# A minibinder interface with Xanthomonas CheW

The target is the chemotaxis protein CheW from Xanthomonas.

Target sequence: MDALTPDALLGDADAAAQYLTFQLDGETFATSILGIREIIQYRAPTPVPSMPACVRGVINLRGAVVPVVDLQARLGRADSSIGKRSCIVILATEQAQGPQVIGVLVDAVNAVIELADHDIEAAPSFGTHIRRDLLRGMGKVGERFVVLLEMEQVLRVDEIAGETDVLAA

Starting binder sequence: GFEEVLEEIEEILEELSERFDVTIRHFVQRDRDSGNYILNIVINPDDADDDDDIRMIILRLRFDEDGRLLDFRIIGVFYN

Every structure and every reported effect on binding comes from computation rather than experiment.

## The inner strands and the loop between them

Trial 1 applies p.Val42Glu/p.Met56Gln to the starting binder, which serves as the baseline, the best design so far. Binder Val42 on strand 2 rests against CheW Val112, and Met56 on strand 3 against CheW Ala111. The modelled interface deteriorates sharply. No reliable binding arrangement emerges, probably because polar side chains are costly to bury against these nonpolar neighbours.

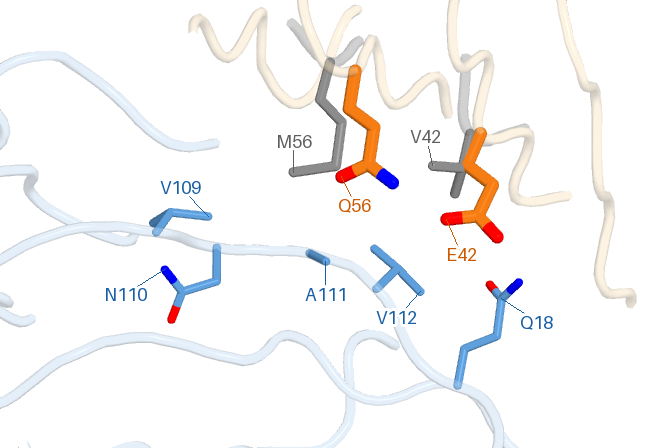
The p.Val42Glu/p.Met56Gln edits near CheW Ala111 and Val112, with old side chains in gray, new ones in orange and target residues in blue. Dashes in these pictures mark polar contacts in a single prediction; the description keeps to bonds found in a majority of the models.

Trial 2 makes p.Asp51Arg/p.Arg55Ala. The binder's loop residue Asp51 forms a salt bridge with CheW Lys84, while Arg55 on strand 3 hydrogen-bonds to the backbone of CheW Val109 and Asn110 but lies near the like charge of CheW Arg85. The variant is a far poorer predicted binder. Its placement is uncertain, though reversing the charge beside the lysine plausibly turns attraction into repulsion, and alanine offers little in place of the lost hydrogen bonds.

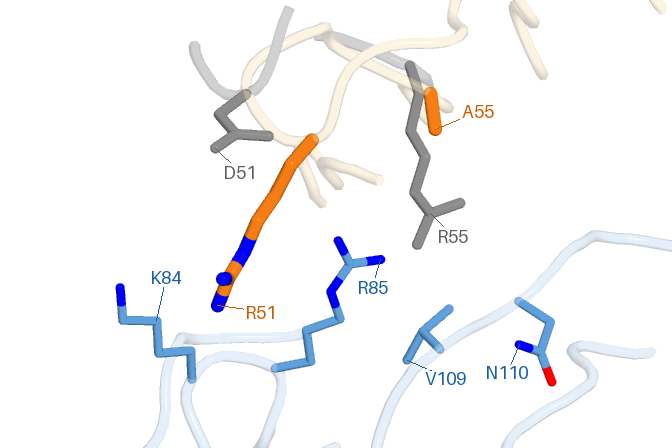
The p.Asp51Arg/p.Arg55Ala edits with CheW Lys84, Arg85, Val109 and Asn110.

## The helix and the basic patch on CheW

In trial 3, p.Glu3Arg/p.Arg55Phe replaces a helix 1 glutamate that only grazes CheW Pro6, along with the same arginine beside CheW Arg85. The pair is predicted to strengthen binding, and both edits enter the baseline. The binder repositions: its Arg3 hydrogen-bonds to the backbone of CheW Leu9, Phe55 lies against CheW Arg85, and Asp52 gains a salt bridge to CheW Lys84. Binder Arg73 also moves away from CheW Arg37. Relief of positive-charge repulsion may outweigh the lost hydrogen bonds, although neither edit is tested alone.

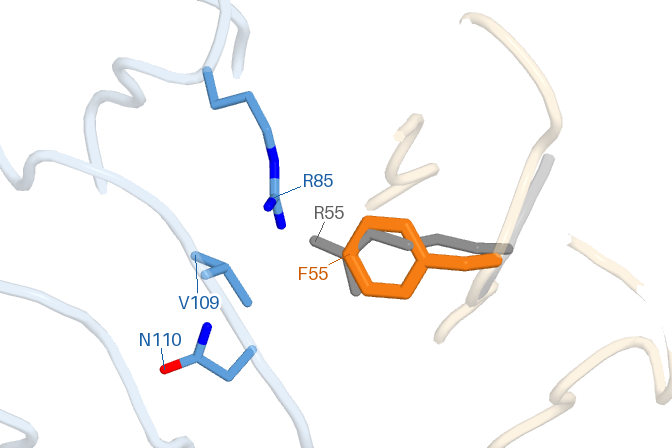
The p.Arg55Phe edit with CheW Arg85, Val109 and Asn110.

Trial 4 introduces p.Arg3Lys/p.Asn80Lys. Binder Arg3 holds the new bond to CheW Leu9, and the terminal Asn80 hydrogen-bonds through its backbone to CheW Lys84. The change is expected to hurt. Binder Lys3 finds no lasting partner, and Lys80 merely brushes the target lysine. Both bonds are gone, and extra positive charge probably suits this basic patch poorly.

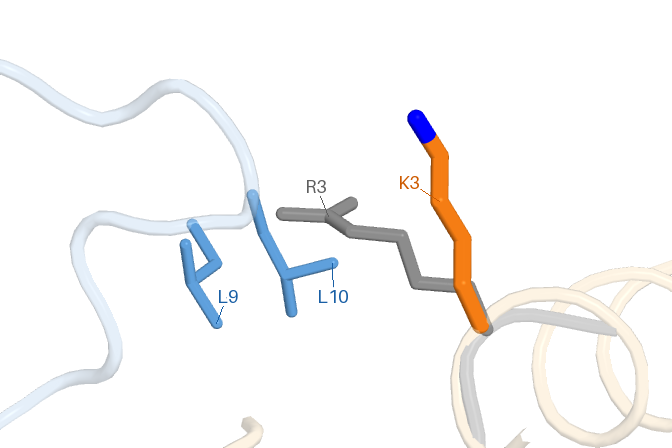
The p.Arg3Lys edit near CheW Leu9 and Leu10.

## The face of the binder's sheet

Trial 5 combines p.Ile38Val/p.Ile58Ala/p.Tyr79Pro. Binder Ile58 on strand 3 contacts CheW Val112, whereas Ile38 on strand 2 has no regular partner and Tyr79 on strand 4 scarcely reaches CheW Arg85. Together the edits are predicted to weaken binding greatly. The complex cannot be modelled with confidence. Alanine could leave a cavity over the target valine, and proline could disrupt the binder's strand.

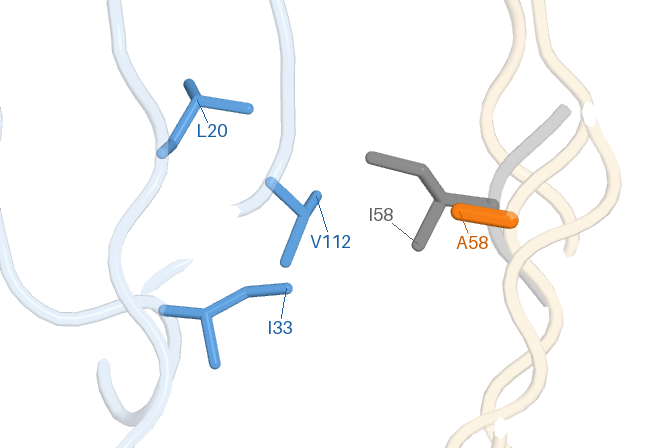
The p.Ile58Ala edit, overlaid on the earlier design's pose, with CheW Leu20, Ile33 and Val112.

Trial 6 tests p.Arg32Phe/p.Phe78Gly. The binder's loop residue Arg32 makes no persistent contact, while Phe78 on strand 4 sits against CheW Ile39 and Val109. The modelled interface deteriorates severely, leaving no dependable pose. Glycine is the likelier cause, since it removes a hydrophobic side chain and tends to loosen strands.

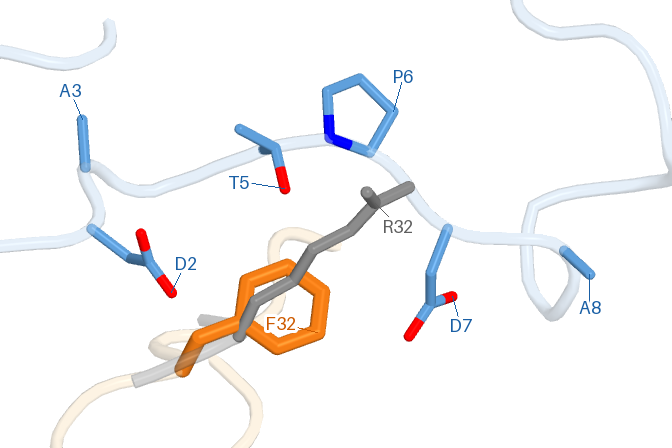
The p.Arg32Phe edit near CheW Pro6, Asp7 and neighbouring N-terminal residues.

Trial 7 makes p.Asp51Glu/p.Ile75Ala. In this baseline, binder Asp51 only skims CheW Lys84. Ile75 on strand 4 contacts CheW Glu38 and Ile39 and shares a backbone-to-backbone hydrogen bond with the latter. A much poorer predicted binder results, with no trustworthy placement. The loop edit preserves charge, so suspicion falls on alanine, which covers less surface than isoleucine and favors strands less.

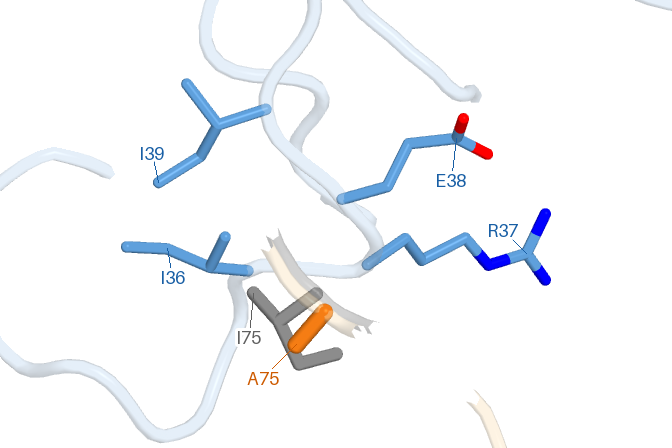
The p.Ile75Ala edit, overlaid on the earlier design's pose, with CheW Ile36, Arg37, Glu38 and Ile39.

In trial 8, p.Arg32His/p.Met56Leu/p.Asn80Ser alters the binder's unengaged loop arginine, its methionine over CheW Ala111 and its terminal residue bonded to CheW Lys84. These edits are expected to hurt considerably. Binder His32 remains unengaged, Leu56 reaches both CheW Ala111 and Val112, and Ser80 loses the hydrogen bond. Branched leucine may fit less comfortably than flexible methionine, but the contacts do not explain so large a loss.

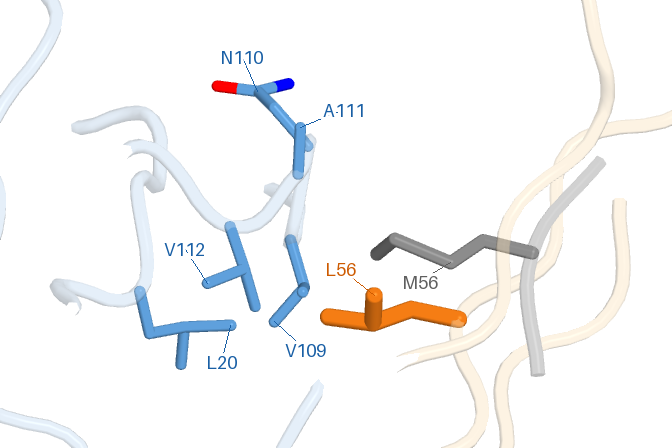
The p.Met56Leu edit with CheW Val109, Asn110, Ala111 and Val112.

Trial 9 applies p.Tyr37Asp/p.Phe78Trp. Binder Tyr37 on strand 2 lightly touches CheW Leu9, and Phe78 covers CheW Ile39 and Val109. The pair is predicted to weaken binding markedly, and the binder finds no convincing position. Tryptophan may be too bulky for its site, while aspartate is a poor strand former and an awkward neighbour for leucine.

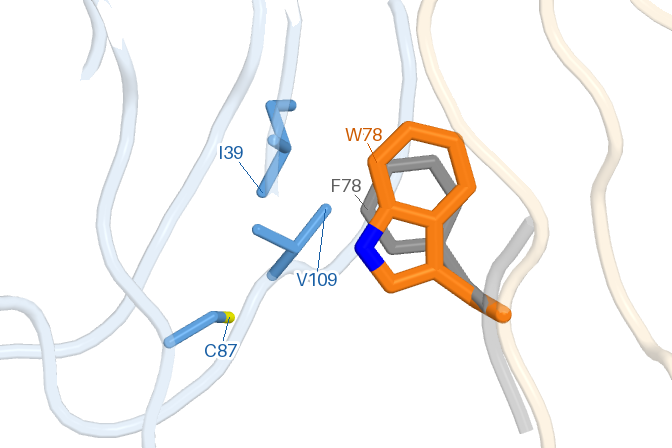
The p.Phe78Trp edit with CheW Ile39, Cys87 and Val109.

Trial 10 introduces p.Arg25Lys/p.Asp52Gln/p.Ile58Leu. Binder Arg25 on strand 1 hydrogen-bonds to the backbone of CheW Val112, Ile58 contacts that same valine, and Asp52 pairs with CheW Lys84. The modelled interface deteriorates. In a shifted pose, binder Leu58 retains its contact, but Lys25 loses the hydrogen bond and Gln52 disengages. Binder Asp51 takes over the salt bridge and Asn40 meets CheW Ile33, apparently without making up for the lost interactions or altered shape.

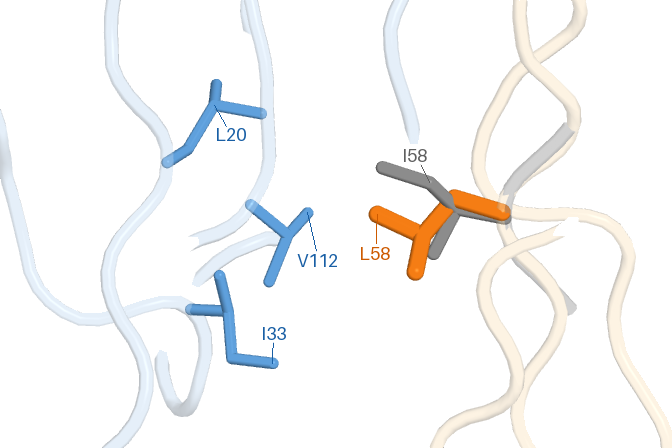
The p.Ile58Leu edit with CheW Leu20, Ile33 and Val112.

Trial 11 combines p.Phe27Leu/p.Val28Tyr/p.Met56Phe. On binder strand 1, Phe27 lies against CheW Gln18 and Glu114 and Val28 against CheW Leu10, while Met56 covers CheW Ala111. This is a substantially poorer predicted binder. Its Leu27 now meets CheW Ala16, Ala17 and Gln18, Tyr28 just reaches CheW Leu9, and Phe56 spreads across CheW Val109 to Ala111. The pose moves, breaking the salt bridge from binder Asp52 and returning binder Arg73 toward CheW Arg37. The larger rings may force this displacement.

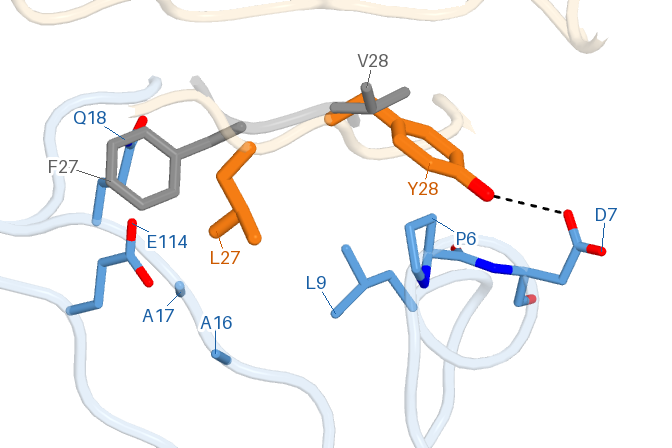
The p.Phe27Leu/p.Val28Tyr edits with CheW Leu9, Ala16, Ala17, Gln18 and Glu114.

## The margins of the interface

Trial 12 tests p.Arg3Gln/p.Asp31Lys. Binder Arg3 bonds to the backbone of CheW Leu9, and Asp31 on strand 1 has no stable target contact. Predicted binding is essentially unchanged, and the baseline stands. Neither new residue engages CheW, which suggests that the arginine's hydrogen bond is dispensable and cannot alone account for trials 3 and 4.

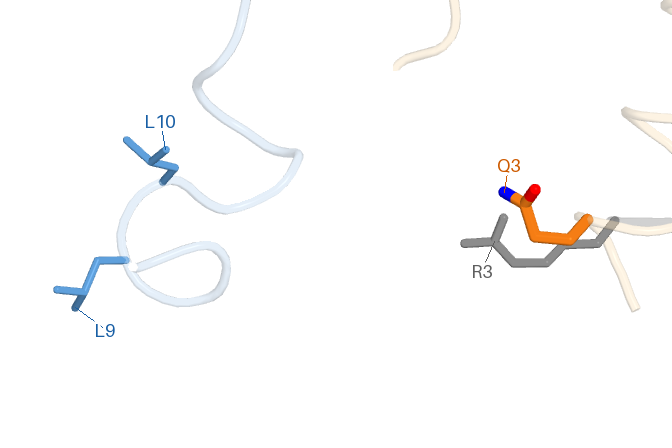
The p.Arg3Gln edit near CheW Leu9 and Leu10.

Trial 13 makes p.Arg3Met/p.Ile75Val, replacing that helix arginine and the binder isoleucine that lies against CheW Glu38 and Ile39. The edits are expected to hurt. Binder Met3 makes no lasting contact, and Val75 keeps the backbone bond to CheW Ile39 but loses the side-chain packing. Since glutamine is tolerated at position 3, the shorter side chain at 75 is the likelier cause, consistent with trial 7.

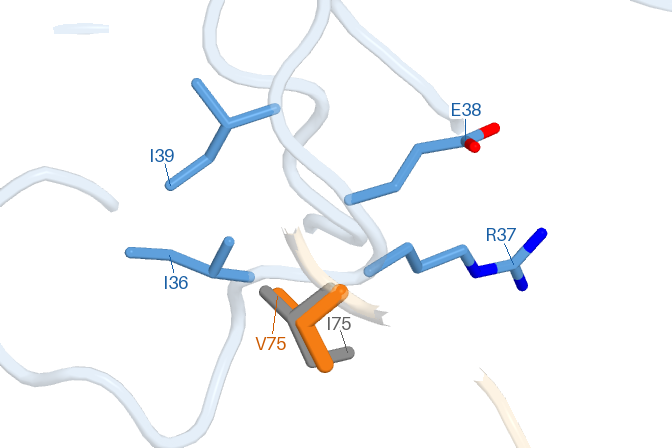
The p.Ile75Val edit with CheW Ile36, Arg37, Glu38 and Ile39.

In trial 14, p.Arg3Ile/p.Arg30His removes the binder arginine bonded to CheW Leu9 and another, on strand 1, that grazes CheW Leu4 and Pro6. The pair is predicted to weaken binding. Binder Ile3 settles against CheW Leu9 and His30 brushes CheW Leu10. The pose shifts, bringing binder Arg73 near CheW Arg37, but that also occurs in trial 12, so the cause remains unclear.

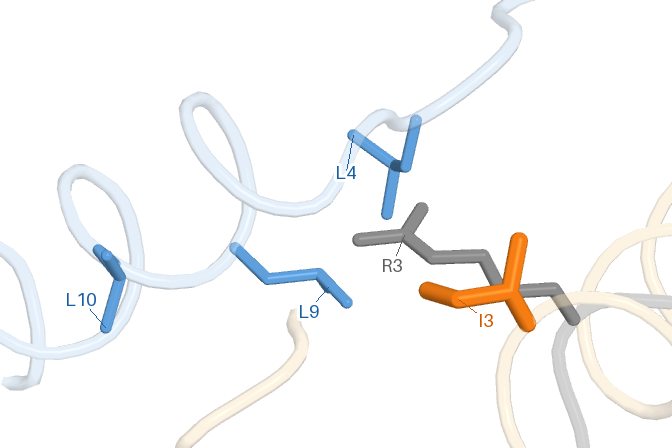
The p.Arg3Ile edit with CheW Leu4, Leu9 and Leu10.

Trial 15 applies p.Tyr37Val/p.Arg60Lys. Binder Tyr37 has its slight contact with CheW Leu9, and Arg60 on strand 3 hydrogen-bonds to the backbone of CheW Ile33 and Ile36. The variant is a poorer predicted binder. In an altered pose, its Val37 loses touch with the target and Lys60 bonds to the backbone of CheW Leu34 instead. Lysine's compact amino group probably cannot bridge the carbonyls that arginine's broad guanidinium spans, though the missing tyrosine may also matter.

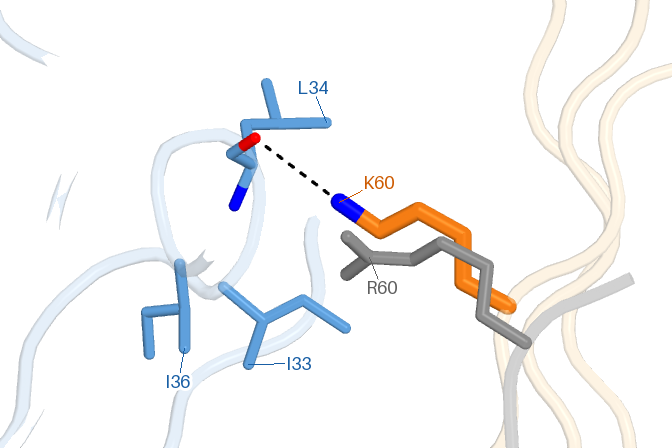
The p.Arg60Lys edit with CheW Ile33, Leu34 and Ile36.

## The outer strands

Trial 16 introduces p.Arg32Glu/p.Phe78Leu, changing the binder's unengaged loop arginine and its ring over CheW Ile39 and Val109. The modelled interface holds about steady, and the baseline is retained. Binder Glu32 stays out of contact, while Leu78 keeps both partners despite a shift in pose. Set beside glycine and tryptophan, this suggests that the site needs moderate hydrophobic bulk rather than aromaticity.

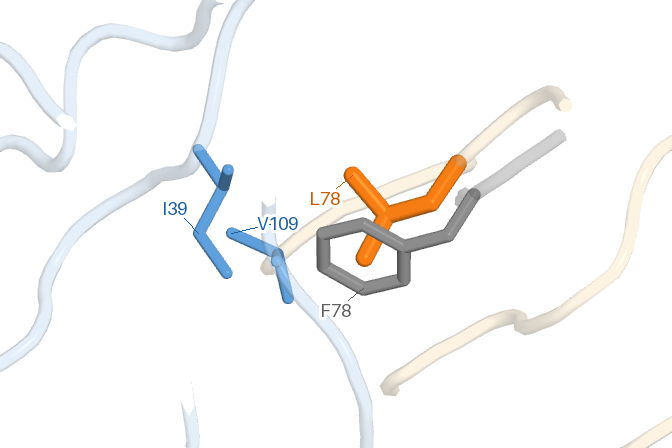
The p.Phe78Leu edit with CheW Ile39 and Val109.

Trial 17 combines p.Phe27Arg/p.Gln29His/p.Asp51Glu. On strand 1, binder Phe27 contacts CheW Gln18 and Glu114, and Gln29 hydrogen-bonds to that glutamine while resting on CheW Leu34. Binder Asp51 hardly reaches CheW Lys84. The modelled interface improves, and all three edits are kept. Binder Arg27 lies along CheW Ala16, Gln18 and Glu114 and forms a salt bridge with the glutamate. His29 gives up the hydrogen bond but stays against the leucine, and the longer Glu51 pairs with the lysine. Binder Met56 also extends to CheW Val112. The new salt bridges plausibly drive the gain, although no edit is isolated. The tolerance of Glu51 here further implicates Ala75 in trial 7.

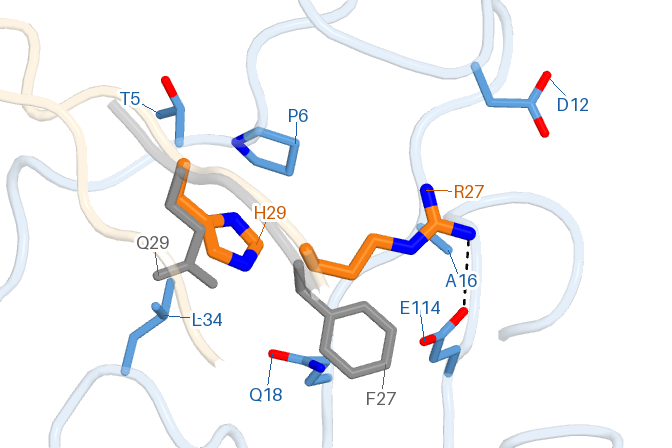
The p.Phe27Arg/p.Gln29His edits with CheW Ala16, Gln18, Leu34 and Glu114.

## What CheW asks of a binder

The trial 17 design, carrying p.Glu3Arg/p.Phe27Arg/p.Gln29His/p.Asp51Glu/p.Arg55Phe, is the best overall. It is a far better predicted binder than the starting design, and its interface is modelled with confidence.

Final binder sequence: GFREVLEEIEEILEELSERFDVTIRHRVHRDRDSGNYILNIVINPDDADDEDDIFMIILRLRFDEDGRLLDFRIIGVFYN

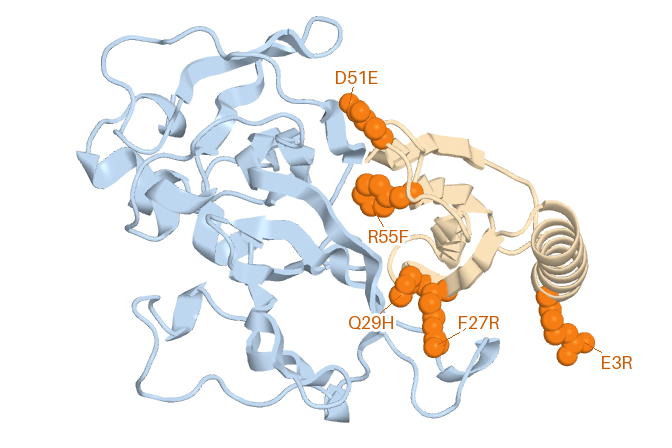
The final complex, with CheW in pale blue, the binder in pale orange and side chains that differ from the start as orange spheres.

The predictions favor a closely fitted hydrophobic centre, with binder Val42, Met56 and Ile58 over CheW Ala111 and Val112. On strand 4, they favor isoleucine at binder position 75, pairing backbones with CheW Ile39, and phenylalanine or leucine at 78, against CheW Ile39 and Val109. Binder Asn40 and His29 add contacts with CheW Ile33 and Leu34, respectively.

Around this centre, the predictions favor complementary polar groups: binder Arg27 beside CheW Glu114, acidic residues at 51 and 52 facing CheW Lys84, and Arg60 bonded to the backbone of CheW Ile33 and Ile36. Phenylalanine at binder position 55 appears to suit CheW Arg85, while position 3 seems less critical.

Because every trial changes several residues, these preferences remain inferences. The predictions argue against polar substitutions in the centre, any of the tested replacements for binder Met56, smaller side chains at 58 and 75, glycine or tryptophan at 78, and added positive charge near CheW Lys84 and Arg85.